Designing an antibody Fv against an XRE family transcriptional regulator

The target is an XRE family transcriptional regulator from Lactobacillales, or possibly one domain of it: MENDKKRRRPPYKELMAWMILNDVERKDFMKVLNLKDATLSHRLNGTGSDFTPSEIRVLVKTYGKKMLSLFYFDE

We start from this Fv, with the heavy and light chains each numbered sequentially: VH: EVQLVESGGGLVQPKGSLKLSCAASGFTFSDYNMNWVRQAPGKGLEWVARIKNKADNYVTYYADSVKDRFTISRDDSQSMLYLQMNNLKTEDTAMYYCVRIGPGYWGQGTSVTVSS VL: DIQMTQSPASLSASVGETVTITCRASGNIHNMIAWFQQKQGKSPQLLVYNADILADGVPSRFSGSGSGTQYSLKINSLQPEDFGSYYCQHLLETPYTFGGGTKLEIK

Co-folded model of the target and the binder:
Amino acid sequence: MENDKKRRRPPYKELMAWMILNDVERKDFMKVLNLKDATLSHRLNGTGSDFTPSEIRVLVKTYGKKMLSLFYFDE
Amino acid sequence: EVQLVESGGGLVQPKGSLKLSCAASGFTFSDYNMNWVRQAPGKGLEWVARIKNKADNYVTYYADSVKDRFTISRDDSQSMLYLQMNNLKTEDTAMYYCVRIGPGYWGQGTSVTVSS
Amino acid sequence: DIQMTQSPASLSASVGETVTITCRASGNIHNMIAWFQQKQGKSPQLLVYNADILADGVPSRFSGSGSGTQYSLKINSLQPEDFGSYYCQHLLETPYTFGGGTKLEIK
Repeated sequence: MENDKKRRRPPYKELMAWMILNDVERKDFMKVLNLKDATLSHRLNGTGSDFTPSEIRVLVKTYGKKMLSLFYFDE
Repeated sequence: EVQLVESGGGLVQPKGSLKLSCAASGFTFSDYNMNWVRQAPGKGLEWVARIKNKADNYVTYYADSVKDRFTISRDDSQSMLYLQMNNLKTEDTAMYYCVRIGPGYWGQGTSVTVSS
Repeated sequence: DIQMTQSPASLSASVGETVTITCRASGNIHNMIAWFQQKQGKSPQLLVYNADILADGVPSRFSGSGSGTQYSLKINSLQPEDFGSYYCQHLLETPYTFGGGTKLEIK
């Protein structure tokens, strides 16, 4: 009954930290990527479908090329 | 080093006006959203207002308690944040902090006292 | 609007003890929470952001945890310099409301 889902990949913790550090809100990502709140949570926490190449291109265009380094799937 | 220095506080009577300033240094001011947070004497912290950066068209947000009385603004060429406070009330008495939320840089504050 | 309910409002503890301060959000804030320490007469200082990331220079005896609507700040092995007030703040969307604060007194 908790909202925890089985992880498919590690959470994007560095990306989420970058959002806080740079004052980028969840609603900014939802608007820029045209995603619903639940879908964005699945992207960020690794509990559903991953960010698509098209979505990553939009983030790079919006926030700069350093965004690429934040999309690690290590371990 | 990030620094935020507030000024312009003082004693003012109810229904009066006051304009606070915040001088920013140590970062590219125009890239960041900025906020005001206040703390009444002996009380907790209250978020007051926010202004987004140039890329987000300087959109502003206000707490209900100050809406239509306070105006947040910025001058990116001088790295300055402002808070114009009109129709002041005694409950506006507080220390006012200039804040860059990402992730949490605070000035030392400037004191505003609204009293007859 | 998201409300933050912080508890306890005040807390007395001895040096060396472990204490926990909690914040409950009225809705899911997706780990968009920061914790601050405010010493008397000073502005707040960031301790933890994104629920569990320590800010630069913060001692490792501080830690954050939680998800959804329930979040905690833990201070292990309390030191005399930890005396002061502690606040949580959500950063989901405006208004960026704070918890009511916790005054920590060292015995």

All structures and binding effects here come from modeling, and none has been tested experimentally.

1. Heavy R50L is predicted to leave binding about where it is in the starting design, our first template. The arginine, in CDR-H2, forms salt bridges with target D23 and E25, while leucine makes no lasting contact. Heavy K52 also loses its salt bridge to target D28, but heavy R100 gains a hydrogen bond to the backbone of target L21, which may partly compensate. We keep the arginine.

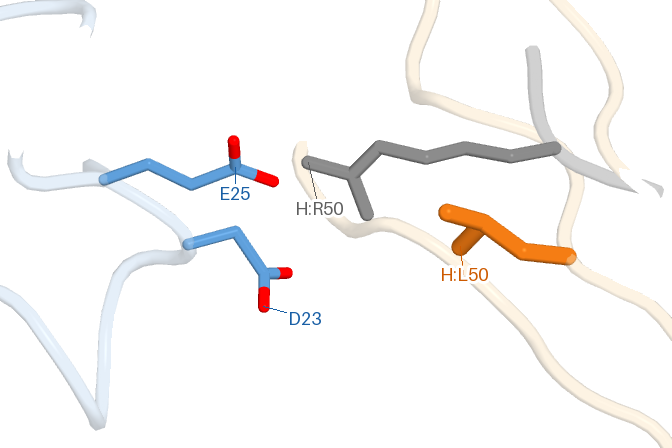
Heavy R50L beside target D23 and E25, with the old side chain in gray, the new one in orange and target residues in blue. Only one of the repeated predictions is pictured each time, with dashes for its possible hydrogen bonds; the text counts only contacts that most of the models share.

2. Heavy P103S is expected to help greatly. The CDR-H3 proline rests against target L21, whereas serine only grazes target I20 and L21, and heavy R50 loses its salt bridge to target E25. These contacts do not explain the gain; perhaps a small, less constrained residue lets the loop settle better. This variant becomes the template.

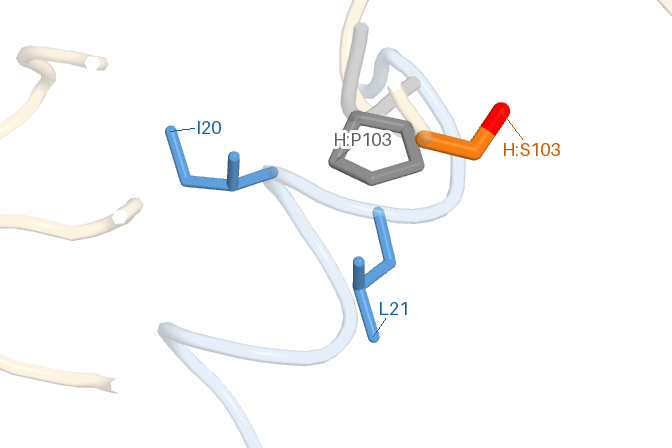
Heavy P103S with target I20 and L21.

3. Light L91H is predicted to impair binding severely. Leucine, in CDR-L3, packs against I20 on a target helix, and the more polar histidine hardly reaches it. Heavy R50 regains target E25, but that apparently cannot replace the hydrophobic fit. Leucine stays.

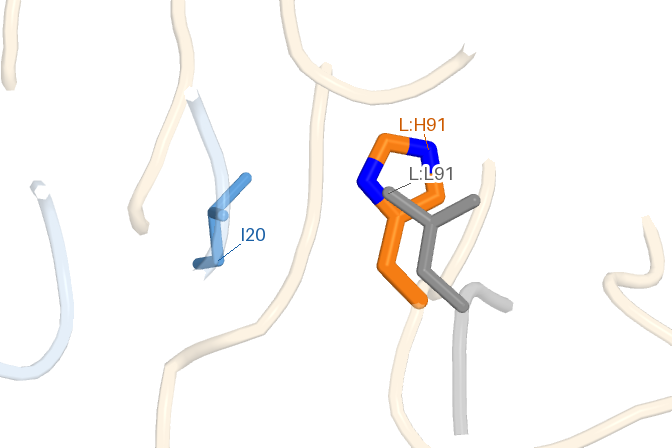
Light L91H next to target I20.

4. Next door, light L92Q is expected to hurt. Both side chains only skim target E25 and R26, so the cost may be indirect: light L91 loses its packing on target I20, and light M32 its packing on target R26. We set the change aside.

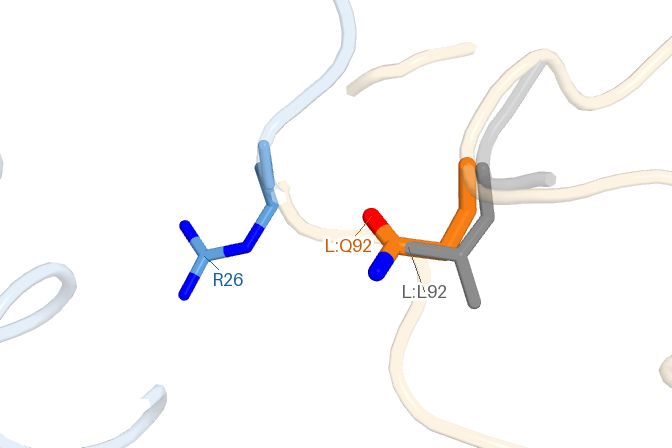
Light L92Q near target R26.

5. Together, light Y49W and light L91R are predicted to impair binding sharply. In the template, the framework tyrosine lies across target A17, I20 and L21, and the leucine also meets I20. The variant has no reliable modeled pose. A larger ring and a charge could each disturb this hydrophobic patch, but we cannot divide the blame, and we keep neither.

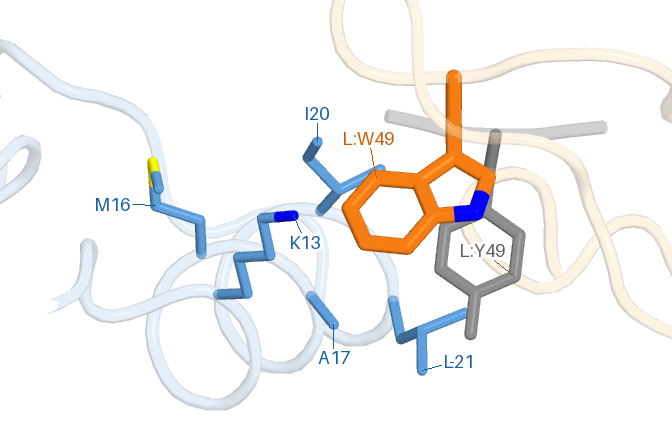
Light Y49W with target K13, M16, A17, I20 and L21.

6. With light M32E, the prediction is that binding suffers. Like methionine, the glutamate in CDR-L1 lies against target I20 and R26, but it forms no salt bridge with that arginine, and light L91 slips off I20. An unpaired negative charge beside a hydrophobic surface is a plausible cost. The template stands.

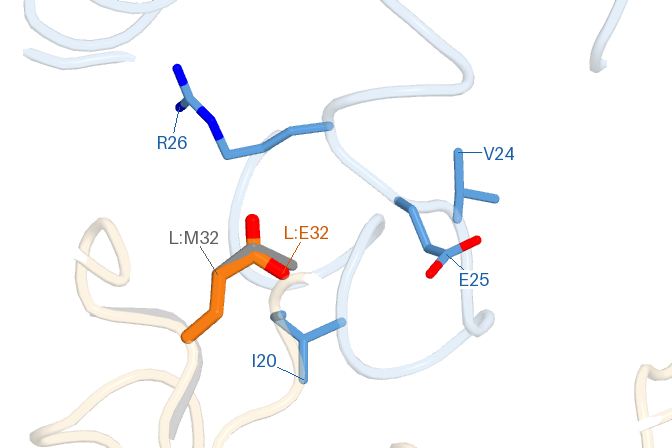
Light M32E among target I20, V24, E25 and R26.

7. Light Y49K, on its own, is expected to hurt badly. The model no longer places the Fv with confidence, so we have no new contacts to read. A flexible, charged lysine probably cannot replace the flat ring over target A17, I20 and L21. We retain tyrosine.

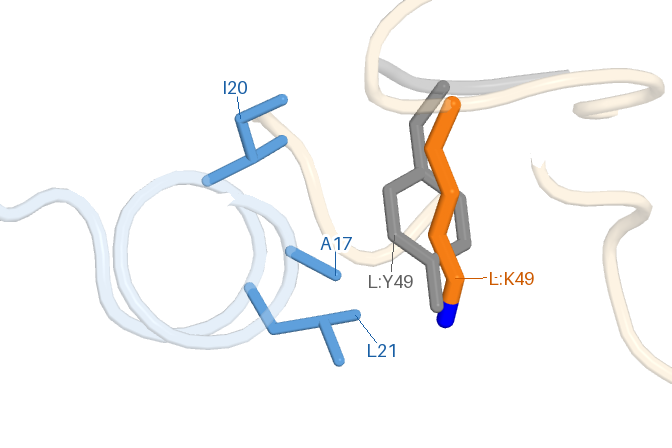
Light Y49K facing target A17, I20 and L21.

8. The pair light H30E and light L92H is predicted to impair binding. At position 30, in CDR-L1, packing against target R26 gives way to a salt bridge with it and a hydrogen bond to target S41. At position 92, histidine only brushes R26. The new bonds look attractive, so the contacts leave the loss unexplained, and either change could be responsible. Both are dropped.

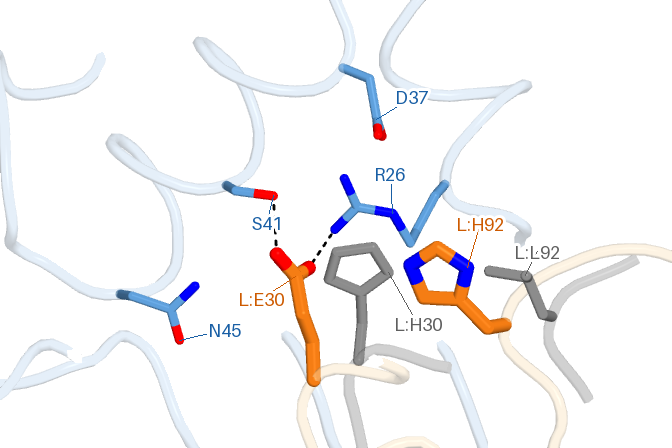
Light H30E and L92H with target R26, D37, S41 and N45.

9. Heavy N33H combined with heavy K52R is expected to help. In CDR-H1, histidine gives up the asparagine's hydrogen bonds to target D23 but still packs against it. In CDR-H2, lysine pairs with target D28, while arginine reaches both E25 and D28, as its broad guanidinium group is well suited to do. Light I53 also gains packing on target K13. We cannot credit either change alone, and both enter the template.

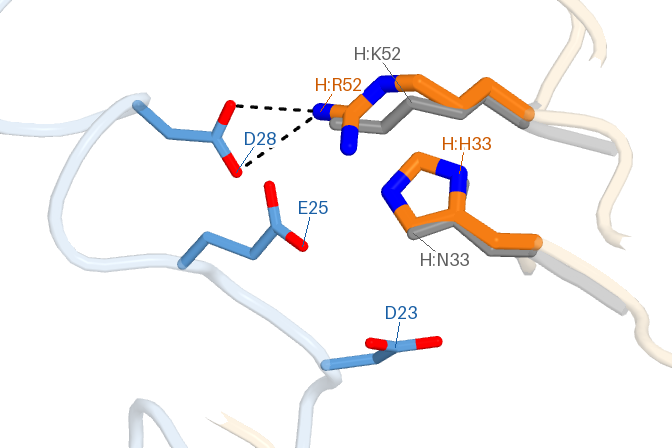
Heavy K52R and N33H with target D23, E25 and D28.

10. Heavy I101F with light L92N is predicted to impair binding heavily. The CDR-H3 isoleucine barely meets target D23, and phenylalanine adds only a glancing contact with target L21. Asparagine remains at the margin of target R26. Meanwhile light L91 loses target I20, as it does with L92Q, though either change could cause that here. We take neither forward.

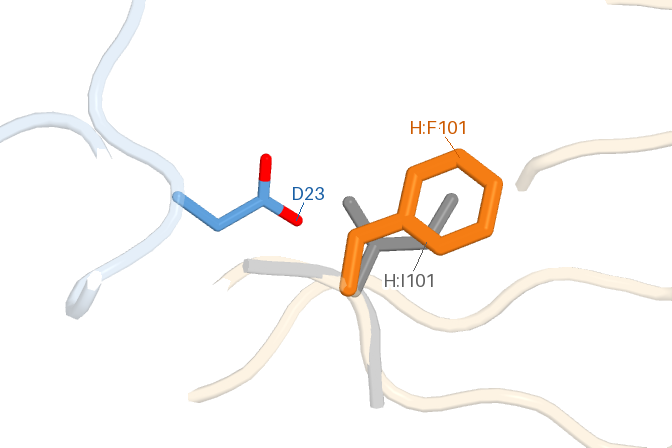
Heavy I101F beside target D23.

11. For light Y49N, we expect the change to hurt a great deal. Asparagine still packs on target I20 but loses the tyrosine's contacts with target A17 and L21. This suggests that the position needs a broad surface that spans the patch along the helix. Tyrosine remains.

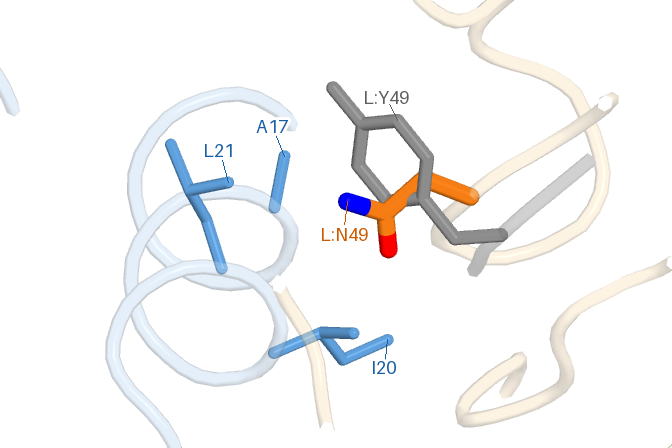
Light Y49N against target A17, I20 and L21.

12. Heavy G102D plus light Y49Q is predicted to impair binding drastically. No dependable pose emerges. The CDR-H3 glycine sits at the edge of target I20 and L21, where aspartate would add bulk and charge, and glutamine removes the ring that covers those same residues. The earlier replacements of light Y49 suggest that its loss could be enough, so we learn little about position 102. The template is unchanged.

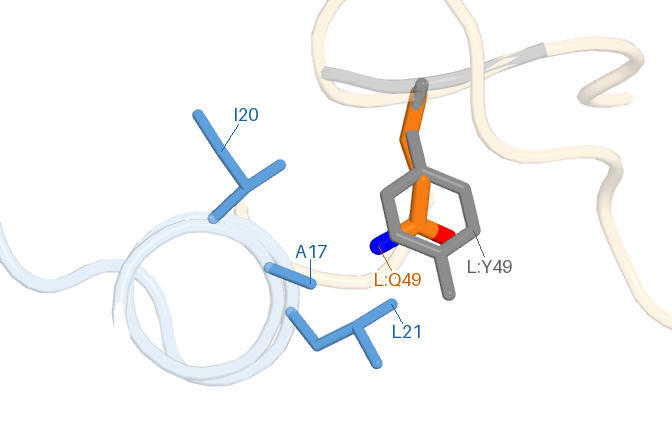
Light Y49Q, laid onto the template's pose, with target A17, I20 and L21.

13. Heavy S103V is expected to hurt. Valine restores the packing on target L21 that serine lacks, and heavy I101 now packs on target D23. However, light L91 loses target I20 and light I53 loses target K13. Both proline and valine press on L21 and fare worse than serine, so filling this space may keep the Fv from seating well. Serine stays.

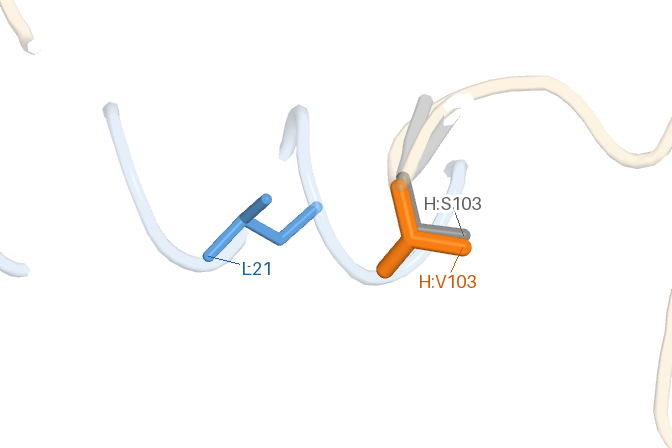
Heavy S103V next to target L21.

14. Light M32R is predicted to improve binding. Arginine preserves the methionine's packing on target I20 and R26 and adds a hydrogen bond to the backbone of target V24. Its long chain seems to supply the nonpolar contact while its tip donates to a backbone carbonyl, which glutamate could not do. We adopt this variant as the template.

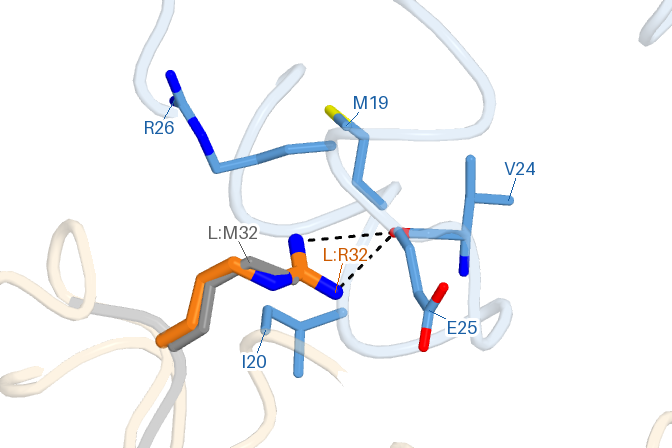
Light M32R among target M19, I20, V24, E25 and R26.

15. Light Y96K is expected to make little difference. The CDR-L3 tyrosine's hydrogen bond to target E25 becomes a salt bridge with some packing. Heavy R50 also picks up E25, but heavy R52 lets go of it, so the glutamate may simply be trading partners. We stay with tyrosine.

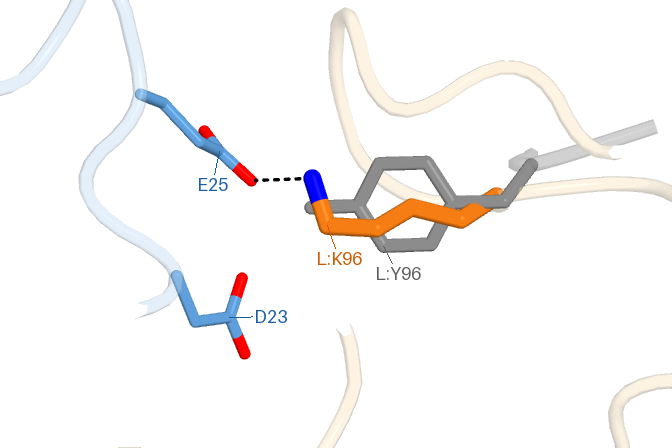
Light Y96K with target D23 and E25.

16. Light I53Q also comes out roughly neutral for predicted binding. Isoleucine, in CDR-L2, packs against target K13 and A17, while glutamine merely grazes K13. Light N50 takes up contact with A17, which may cushion the loss. The change is not carried forward.

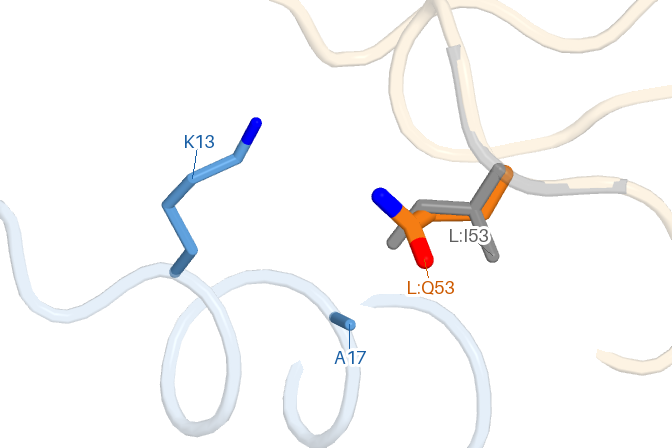
Light I53Q beside target K13 and A17.

17. With light H30Y, predicted binding is essentially unchanged. Histidine packs on target E2 and R26 and hydrogen-bonds to E2. Tyrosine keeps the R26 contact and bonds to target D37 instead, while light N28 also loses its bond to E2. Either ring appears able to lie against the arginine and find a polar partner. We keep histidine.

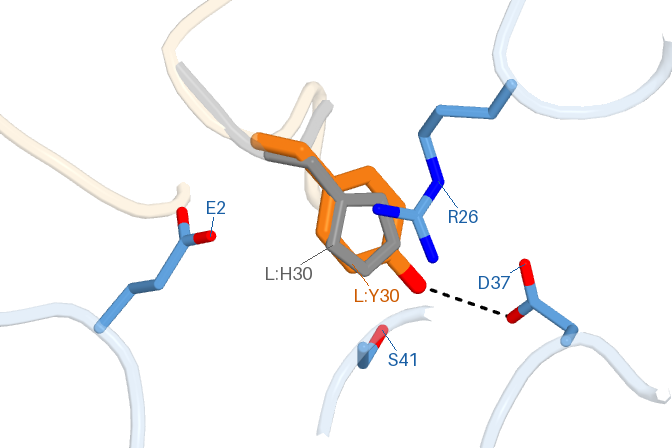
Light H30Y with target E2, R26, D37 and S41.

18. Heavy R52I is expected to hurt. Arginine's salt bridges to target E25 and D28 disappear, and isoleucine finds no stable contact. Light E93 also loses its salt bridge to target K27, although heavy Y61 gains a hydrogen bond there. This acidic stretch appears to favor a long, positive side chain at heavy 52, so arginine stays.

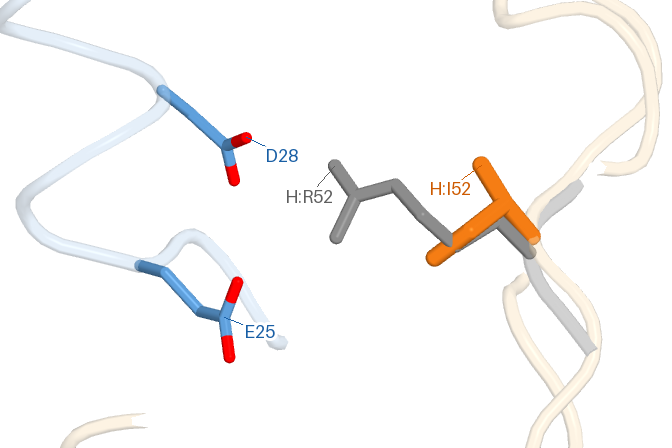
Heavy R52I near target E25 and D28.

Our best design is therefore variant 14, carrying heavy N33H, K52R and P103S and light M32R. It has a confidently modeled interface and is predicted to bind far better than the starting Fv.

Here is its sequence: VH: EVQLVESGGGLVQPKGSLKLSCAASGFTFSDYHMNWVRQAPGKGLEWVARIRNKADNYVTYYADSVKDRFTISRDDSQSMLYLQMNNLKTEDTAMYYCVRIGSGYWGQGTSVTVSS VL: DIQMTQSPASLSASVGETVTITCRASGNIHNRIAWFQQKQGKSPQLLVYNADILADGVPSRFSGSGSGTQYSLKINSLQPEDFGSYYCQHLLETPYTFGGGTKLEIK

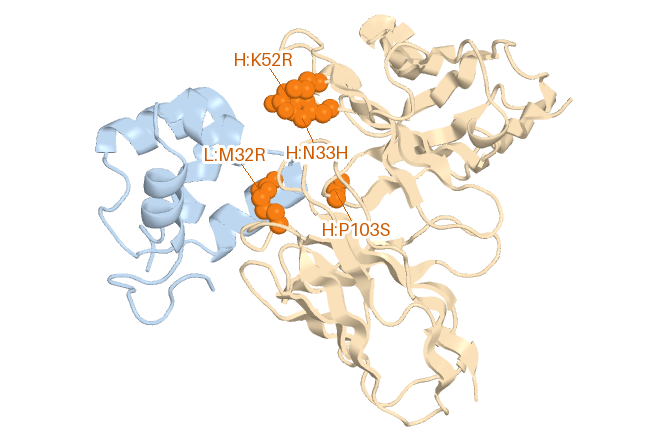
The final complex, with the target in pale blue, the Fv in pale orange and the side chains that differ from the start as orange spheres.

So what does this target want? The predictions favor, above all, close hydrophobic cover for target A17, I20 and L21, with tyrosine at light 49 and leucine at light 91. Light 32 does best with arginine, which packs on target I20 and reaches the backbone of target V24. At heavy 103, they favor a small serine over proline or valine.

Along the target's acidic D23, E25 and D28, they favor arginine at heavy 52, selected together with histidine at heavy 33. Heavy 50 and light 30, 53 and 96 look more tolerant, each accepting one substitution with little effect.

The predictions argue against replacing light Y49 or L91, putting glutamate at light 32, or removing the charge at heavy 52. They also suggest leaving light L92 alone, since every variant that alters it fares worse. A new salt bridge is no guarantee of a predicted gain, especially when it comes with lost packing on target I20.